Design review of a minibinder against CbiX3

The target was CbiX3 from Candidatus Methanoplasma termitum, possibly a single domain of it: MKKGIMIIGHGSRYNYNKWVMEEQKKRLEGKGFRNVYIGFNETTYPLVEDVLEDMVKDGIDHVVAIPFFIACGLHIMRDIPEKLGMPHGANKASVKKKGKNIFIELW

The starting design was a 76-residue helical minibinder: MTEKEKEILKELLRLMKKADDLLIDLIAKAMSDEDYRDKLVELLKDMYRKVADADNEEAVKLFKEQIKEFEKLKAQ

Folding the sequences together gives this model.
């Protein structure tokens, strides 16, 4: 299994949220994590749906998705499971993306 | 926006940043410790449920409580 972390922000029309999330990614990399990706729920690219596809292309088959507060709208958790292809209310699911089975944990 | 409303928003953003900074530290341990991870995930789920309908003033109170919970978890 190849594990990757997706940290999730809300997105905004300003690049501030993107810059803040890049700082958080660097902090996780400083703790030794190598496969750290940034996705946004809306407005700011890349979107979580597209990032999930990129992670699969990179060989990730175990996704840990973690929403961050500073870059999130406070309603972000309403939309994220569907965008990841997860059953409503699930925290863990095996899903099929681009013909591959992957395991997703939504924290 | 009134000056009071601006100060509340500024405080909310400060607290959100502080919560995320703590979250970075918690993630590292939660990746390898299932019991710790379950506690962290439950705290995150509870917080997002509570803030979904909160105005900014209530959200400030909720983030102060969340920071205390994160600090307690980090100390374990």
């Amino acid at each position: 299994m190849k594990k990757g972390i997706m940290i999730i922000g809300h997105g905004s029309r300003y690049n501030y949220n993107k810059w803040v999330m890049e700082e958080q990614k660097k902090r996780l990399e400083g703790k030794g994590f190598r496969n750290v990706y940034i996705g946004f729920n809306e407005t700011t690219y890349p979107l979580v749906e597209d990032v999930l596809e990129d992670m699969v292309k990179d060989g990730i088959d175990h996704v840990v998705a973690i929403p961050f507060f500073i870059a999130c709208g406070l309603h972000i958790m309403r939309d994220i499971p569907e965008k990841l292809g997860m059953p409503h209310g699930a925290n863990k699911a095996s899903v099929k993306k681009k013909g591959k089975n992957i395991f997703i944990e939504l924290w | 926006m009134t000056e009071k409303e601006k100060e509340i928003l500024k405080e909310l953003l400060r607290l959100m940043k502080k919560a995320d900074d703590l979250l970075i530290d918690l993630i590292a341990k939660a990746m390898s410790d299932e019991d710790y991870r379950d506690k962290l995930v439950e705290l995150l789920k509870d917080m997002y449920r509570k803030v979904a309908d909160a105005d900014n003033e209530e959200a400030v109170k909720l983030f102060k409580e969340q920071i205390k919970e994160f600090e307690k978890l980090k100390a374990q």

The site was a largely hydrophobic patch on the target, running from Phe33 and Trp107 across Ile66, Pro67, Phe68 and Phe69 to a loop carrying Leu74, with Arg27, Lys31 and Glu105 at its edges. The binder laid its first two helices over it, and its third reached the target's Phe69 and Leu74. All structures and binding outcomes here were computed, not measured. Each mutant was compared with the working design, the best one up to that point, and every substitution was in the binder.

The first mutant combined Asp20Glu and Leu23Val. Asp20 had hydrogen-bonded to the backbone of the target's Phe69 and Ile70, and Leu23 had rested on its Phe68. The mutant was predicted to bind much more weakly. The binder shifted, Glu20 bonded to the target's Tyr16 instead, and Val23 made no lasting contact. The longer acid probably fitted the backbone site poorly, though the shortened leucine may also have mattered.

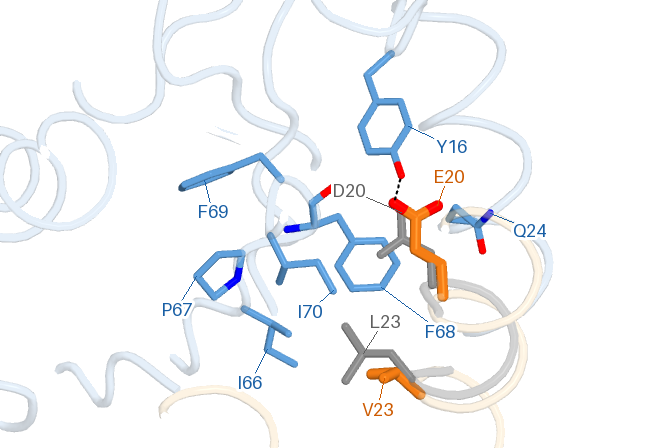
Asp20Glu and Leu23Val near the target's Tyr16, Phe68, Phe69 and Ile70, with old side chains gray, new ones orange and target residues blue. Here and below, any dashes link polar atoms that lie close in one sampled model; some don't hold up in repeat predictions, and the text doesn't count them.

Leu40Trp and Val51Tyr put aromatics where the binder had touched the target's Trp107 and Leu74, respectively. Predicted binding was weaker. Both rings kept those partners without adding any, while the binder's Ile27 left the target's Phe68, so the bulk may have disturbed nearby packing.

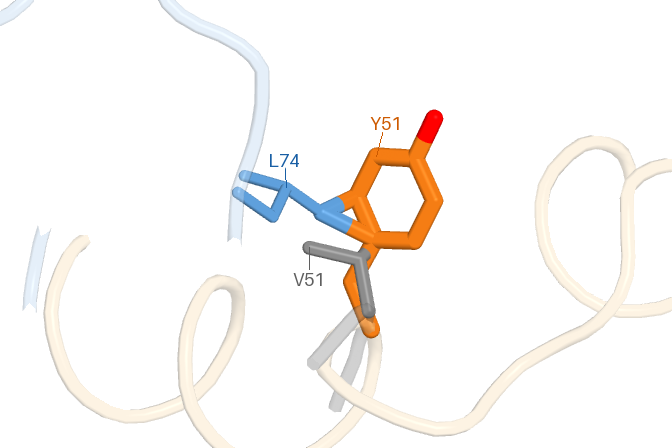
Val51Tyr beside the target's Leu74.

Ile27Ala came with Leu40Phe. Ile27 had lain among the target's Leu28, Ile66, Phe68 and Trp107, the last shared with Leu40. This pair was predicted to bind far more weakly. Phe40 still met Trp107, but Ala27 only grazed the surface, probably leaving a hydrophobic hollow unfilled.

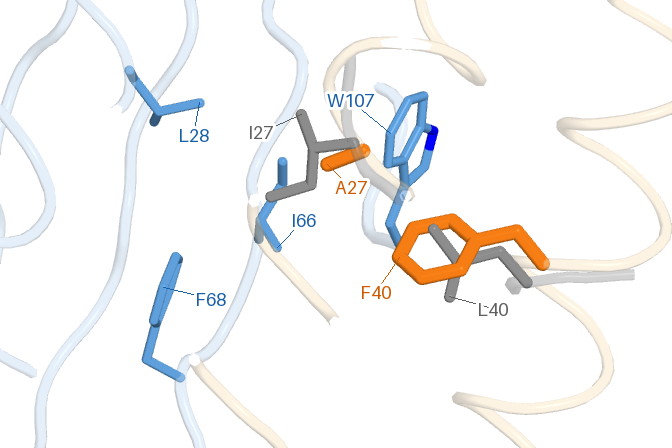
Ile27Ala and Leu40Phe with the target's Leu28, Ile66, Phe68 and Trp107.

Asp25Phe and Leu44Phe replaced a salt bridge to the target's Lys31 and a leucine lying against its Phe69 and Trp107. The prediction was for much weaker binding, and no reliable arrangement of the complex emerged. Lost charge pairing or crowding between the target's rings could have been responsible.

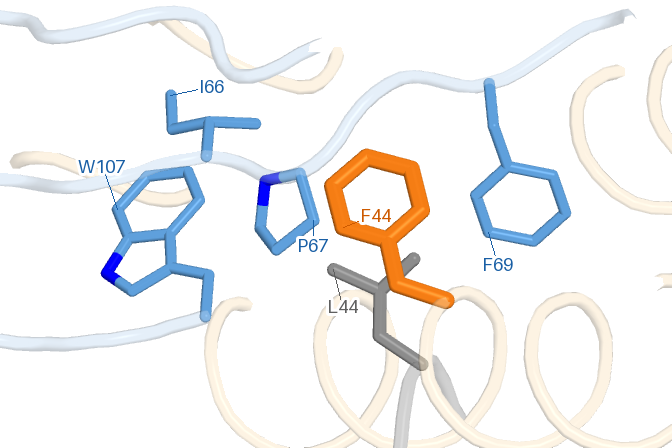
Leu44Phe with the target's Pro67, Phe69 and Trp107.

Leu13Gln, Arg37Leu and Leu40Ile were tried together. Leu13 had brushed the target's Ile70, Arg37 had paired with its Glu105, and both Arg37 and Leu40 had touched its Trp107. The mutant was predicted to bind more weakly. Gln13 stayed marginal, Leu37 kept Trp107 but could not form the salt bridge, and Ile40 hardly reached the ring. Either loss could have loosened this end of the interface.

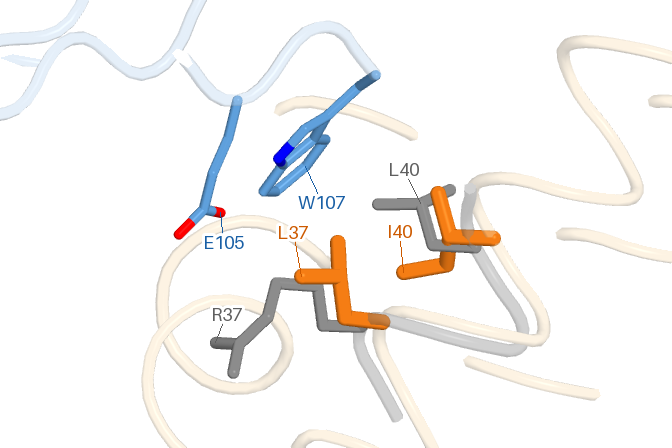
Arg37Leu and Leu40Ile near the target's Glu105 and Trp107.

Leu44Ile and Tyr48His changed neighboring turns of the second helix. Leu44 had contacted the target's Phe69 and Trp107, while Tyr48 had bonded to its Pro67 backbone and touched Phe69, Ile76 and Met77. The pair was predicted to bind more tightly and entered the working design. Ile44 lay against Pro67 and Trp107, His48 kept the backbone bond, and the binder's Lys45 gained hydrogen bonds to the backbone of the target's Leu106 and Trp107. The more compact side chains may have let the helix settle closer.

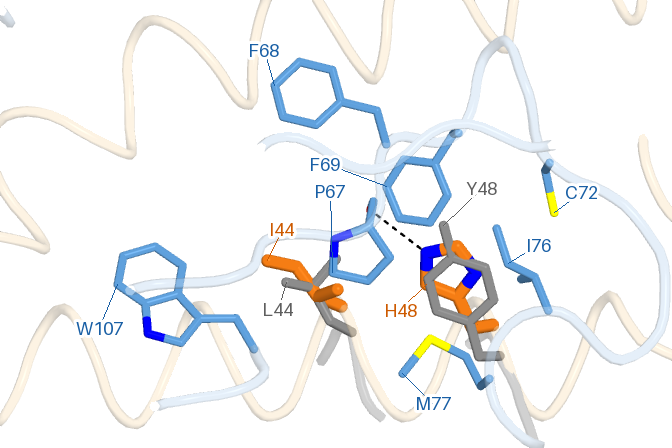
Tyr48His and Leu44Ile with the target's Pro67, Phe69, Met77 and Trp107.

Next came Leu13Phe, Ala28Pro and Gln66Thr. Ala28 had touched the target's Phe33, whereas Leu13 and Gln66 had only skimmed its Ile70 and Phe69. Tighter binding was predicted, and all three were carried forward. Phe13 reached Ile70, Pro28 met the target's Lys31 as well as Phe33, and Thr66 had no stable partner. Added nonpolar contact plausibly helped, despite proline's usual cost in a helix, but no substitution was tested alone.

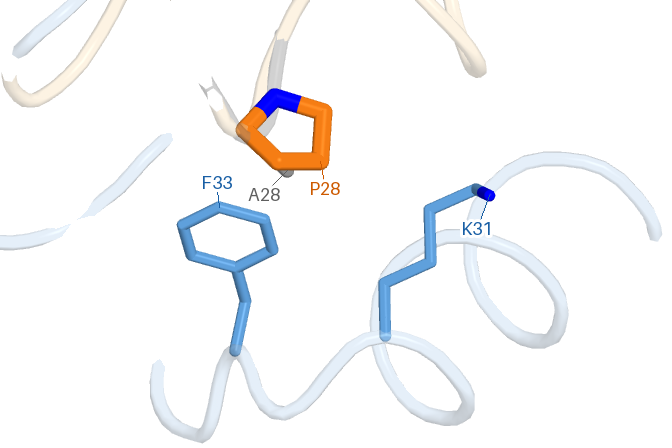
Ala28Pro beside the target's Lys31 and Phe33.

Met47Ile and Phe63Tyr altered two residues that lay against the target's Phe69. This mutant was predicted to bind much more tightly and became the working design. Both kept that contact, and the gains appeared elsewhere: the binder's Leu12 reached the target's Leu74, and its Met16 reached Gly73 and Leu74. Repacking around Phe69 may have seated the first helix against this loop.

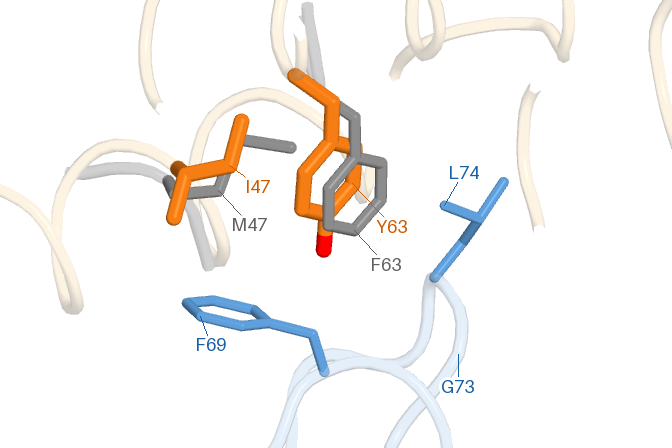
Phe63Tyr and Met47Ile with the target's Phe69, Gly73 and Leu74.

Lys17Thr was paired with Ala19Ile. Lys17 had touched the target's Ile70 while sitting near the like charge of its Arg27, and Ala19 had touched its Phe69. Binding was predicted to be far weaker. Thr17 scarcely reached Ile70, Ile19 stayed on Phe69, and the binder's Met16 lost the target's Ile70, Gly73 and Leu74. Any relief of repulsion was apparently outweighed, perhaps because isoleucine needed more room than alanine.

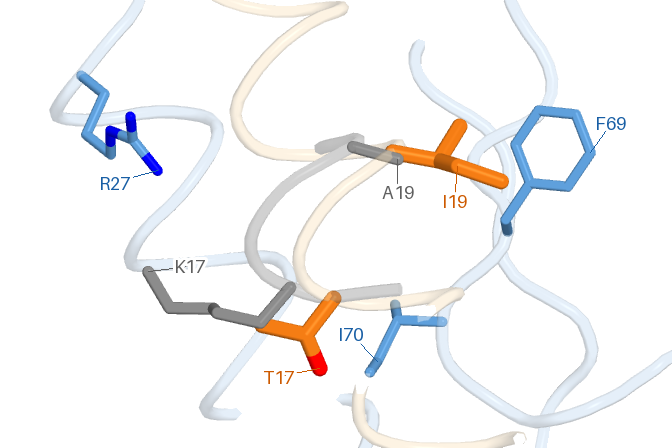
Lys17Thr and Ala19Ile near the target's Arg27, Phe69 and Ile70.

Val41Ile and Ile47Phe enlarged residues facing the target's Trp107 and Phe69, respectively. The result was much weaker predicted binding. Both partners remained, and the binder's Tyr63 gained a bond to the Phe69 backbone, but its Leu12 and Met16 left the Leu74 loop. Extra volume may have undone the fit there.

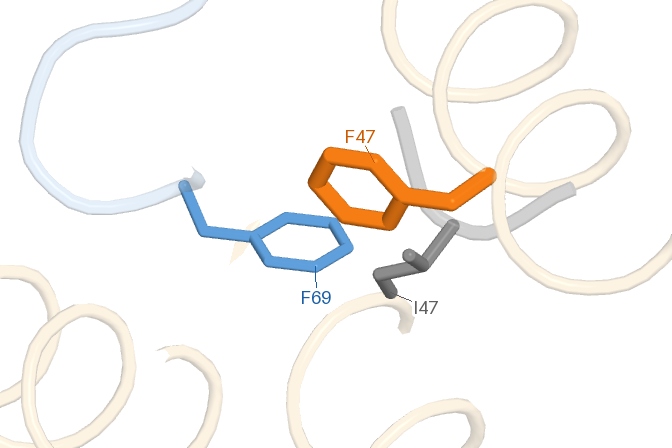
Ile47Phe against the target's Phe69.

His48Tyr and Tyr63Phe restored two starting residues. His48 had contacted the target's Pro67, Phe69 and Cys72, and Tyr63 its Phe69. The mutant was predicted to bind far more weakly. Phe63 kept its partner, while Tyr48 traded Cys72 for the target's Met77 and bonded to the Phe68 backbone. The binder's Leu12 lost Leu74 and its Met16 lost Gly73. At least one of the reverted residues therefore seemed important, though which was unresolved.

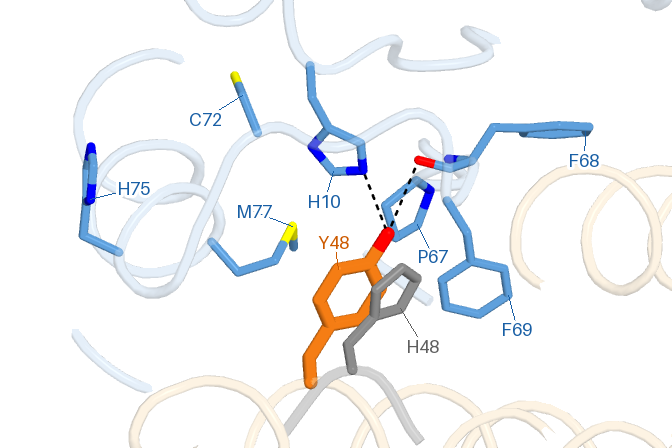
His48Tyr with the target's Pro67, Phe68, Phe69, Cys72 and Met77.

Leu12Phe and Val41Leu changed the residues touching the target's Leu74 and Trp107, respectively. Predicted binding weakened sharply. Leu41 still met Trp107, but Phe12 found no regular partner, and the binder's Met16 also lost Leu74. The rigid ring may have fitted the loop less well than leucine.

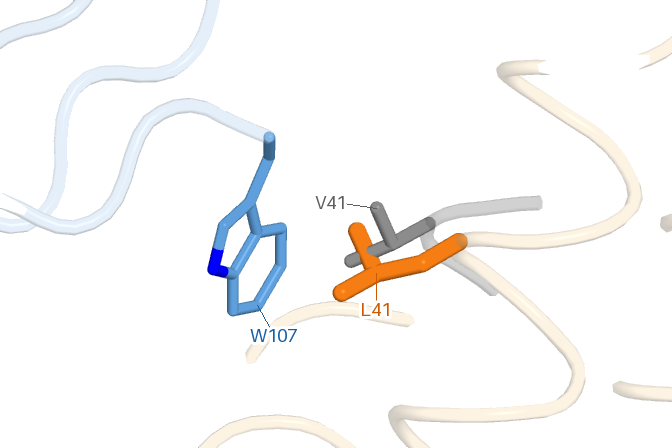
Val41Leu beside the target's Trp107.

Asp20Thr and Asp25Glu altered two acids. Asp20 had bonded to the target's Gln24 and the backbone of its Phe69 and Ile70, and Asp25 had paired with its Lys31. This mutant was predicted to bind more weakly. Thr20 exchanged those bonds for one to the target's Tyr16, and Glu25 barely reached Lys31. Both sites seemed to depend on aspartate's particular geometry.

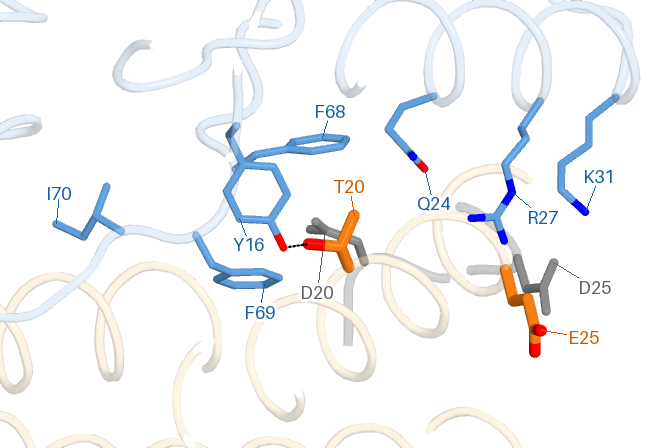
Asp20Thr and Asp25Glu with the target's Tyr16, Gln24, Lys31, Phe69 and Ile70.

Ile24Leu, Leu40Val and Phe70His came together. Ile24 had lain against the target's Gln24, Arg27, Lys31 and Phe68, Leu40 against its Trp107, and Phe70 against its Phe69. Much weaker binding was predicted. Val40 and His70 kept their partners, Leu24 swapped Phe68 for the target's Leu28, and the binder's Leu12 and Met16 lost Leu74. The changed branching may have displaced the first helix, but the contacts singled out no cause.

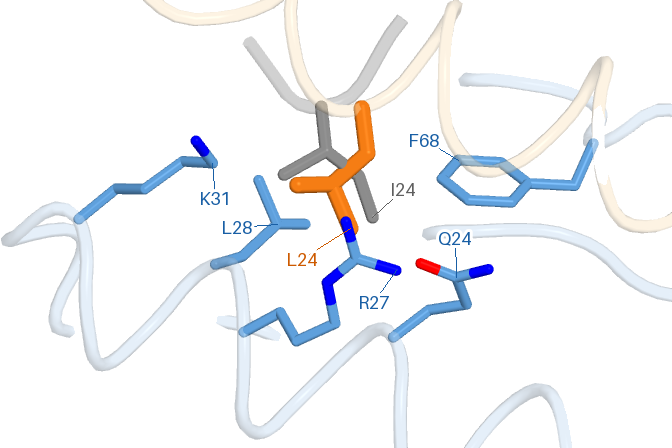
Ile24Leu among the target's Gln24, Arg27, Leu28, Lys31 and Phe68.

Asp20Glu returned with Leu40Arg, changing the aspartate bonded to the target's backbone and the leucine on its Trp107. The pair was predicted to bind far more weakly. The binder shifted again, Glu20 touched the target's Phe68 and Ile70 without the hydrogen bonds, and Arg40 only skirted its Ile66 and Trp107. This supported a need for the shorter acid, although placing a charge on a hydrophobic surface probably cost something too.

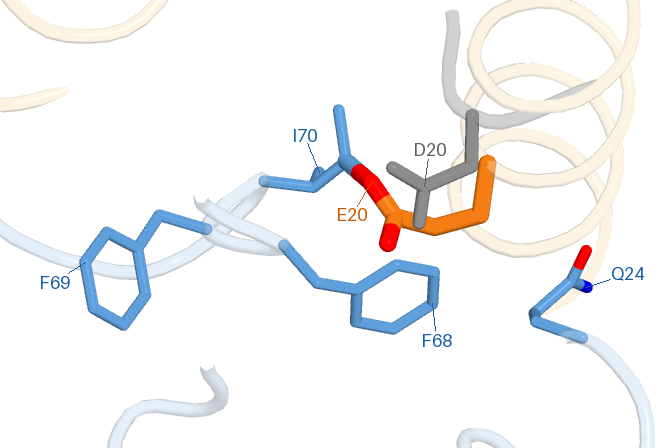
Asp20Glu near the target's Gln24, Phe68, Phe69 and Ile70.

Another mutant carried Ile27Val, Met31Phe and Arg37Met. Ile27 had touched the target's Leu28, Phe33, Ile66 and Phe68, Met31 its Ile5, Phe33, Val64 and Trp107, and Arg37 its Glu105 and Trp107. Predicted binding fell steeply. Val27 lost Ile66 and Phe68, and Met37 lost the salt bridge, while Phe31 kept its partners and added the target's Lys3. The two losses offered the simplest explanation.

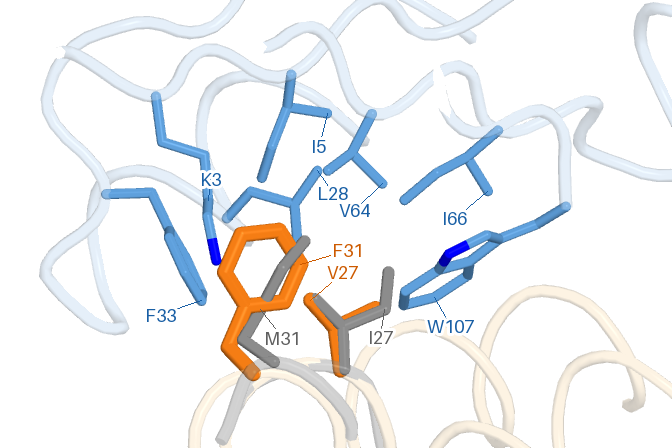
Met31Phe and Ile27Val with the target's Ile5, Phe33, Val64, Ile66 and Trp107.

Met31Tyr and Arg37Gln revisited the methionine between the target's Phe33 and Trp107 and the arginine paired with its Glu105. The mutant was predicted to bind much more weakly. Tyr31 added the target's Lys3 and Gln37 kept Trp107, but the salt bridge disappeared, as did the binder's Leu12 and Met16 contacts with Leu74. The missing charge probably contributed, and a ring may have suited the pocket less than flexible methionine.

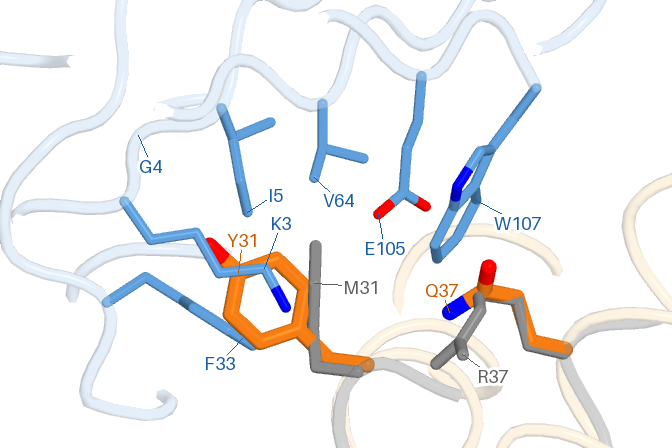
Met31Tyr and Arg37Gln with the target's Lys3, Phe33, Glu105 and Trp107.

Ile27Asn was combined with Arg49Leu. Ile27 had filled the space around the target's Leu28, Phe33, Ile66 and Phe68, while Arg49 had only brushed its Ile76. Binding was predicted to be far weaker, and the complex could not be modelled with confidence. Burying a polar amide among hydrophobic residues was the likelier cause.

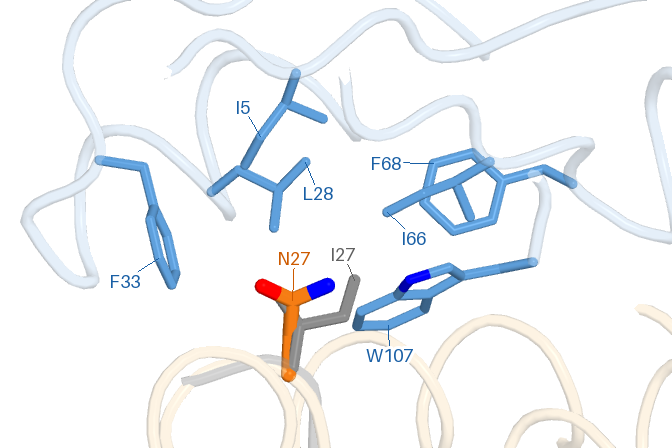
Ile27Asn among the target's Leu28, Phe33, Ile66 and Phe68.

The best design overall carried Leu13Phe, Ala28Pro, Leu44Ile, Met47Ile, Tyr48His, Phe63Tyr and Gln66Thr. It had a confidently modelled interface and was predicted to bind much more tightly than the start: MTEKEKEILKELFRLMKKADDLLIDLIPKAMSDEDYRDKLVELIKDIHRKVADADNEEAVKLYKETIKEFEKLKAQ

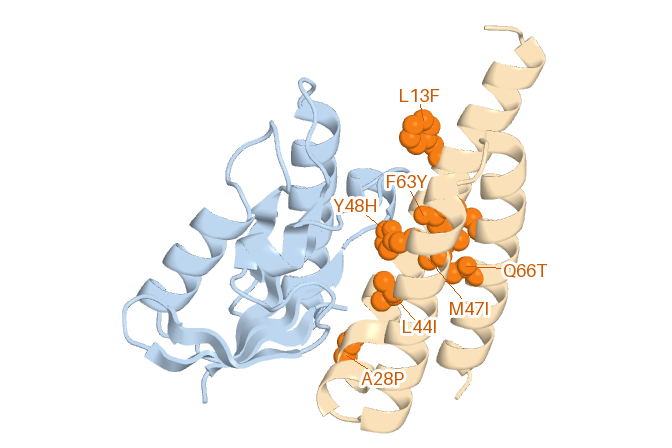
The whole final complex, with the target pale blue, the binder pale orange and side chains that differ from the start as orange spheres.

For this target, the predictions favored close hydrophobic packing held by a few precisely placed polar groups. The binder's Ile24, Ile27 and Met31 covered the stretch from the target's Phe68 to Phe33. Its Ala19, Ile47, Tyr63 and Phe70 surrounded the target's Phe69, and its Leu40, Val41 and Ile44 lined the target's Trp107. Its Leu12 and Met16 reached the target's Leu74 loop, a contact lost in many mutants predicted to bind more weakly. The favored polar groups were the binder's Asp20 on the backbone of the target's Phe69 and Ile70, Asp25 against Lys31, Arg37 against Glu105, Lys45 at the Trp107 backbone and a compact His48 beside Pro67.

The predictions argued against shrinking the binder's Ile27 or making it polar, replacing its Asp20, neutralizing its Arg37, and enlarging positions 19, 40, 41 or 47 with bulkier side chains. New rings at positions 12, 31, 44 and 51 also accompanied weaker predicted binding. Because every mutant carried several substitutions, these preferences were inferences, strongest where different mutants agreed.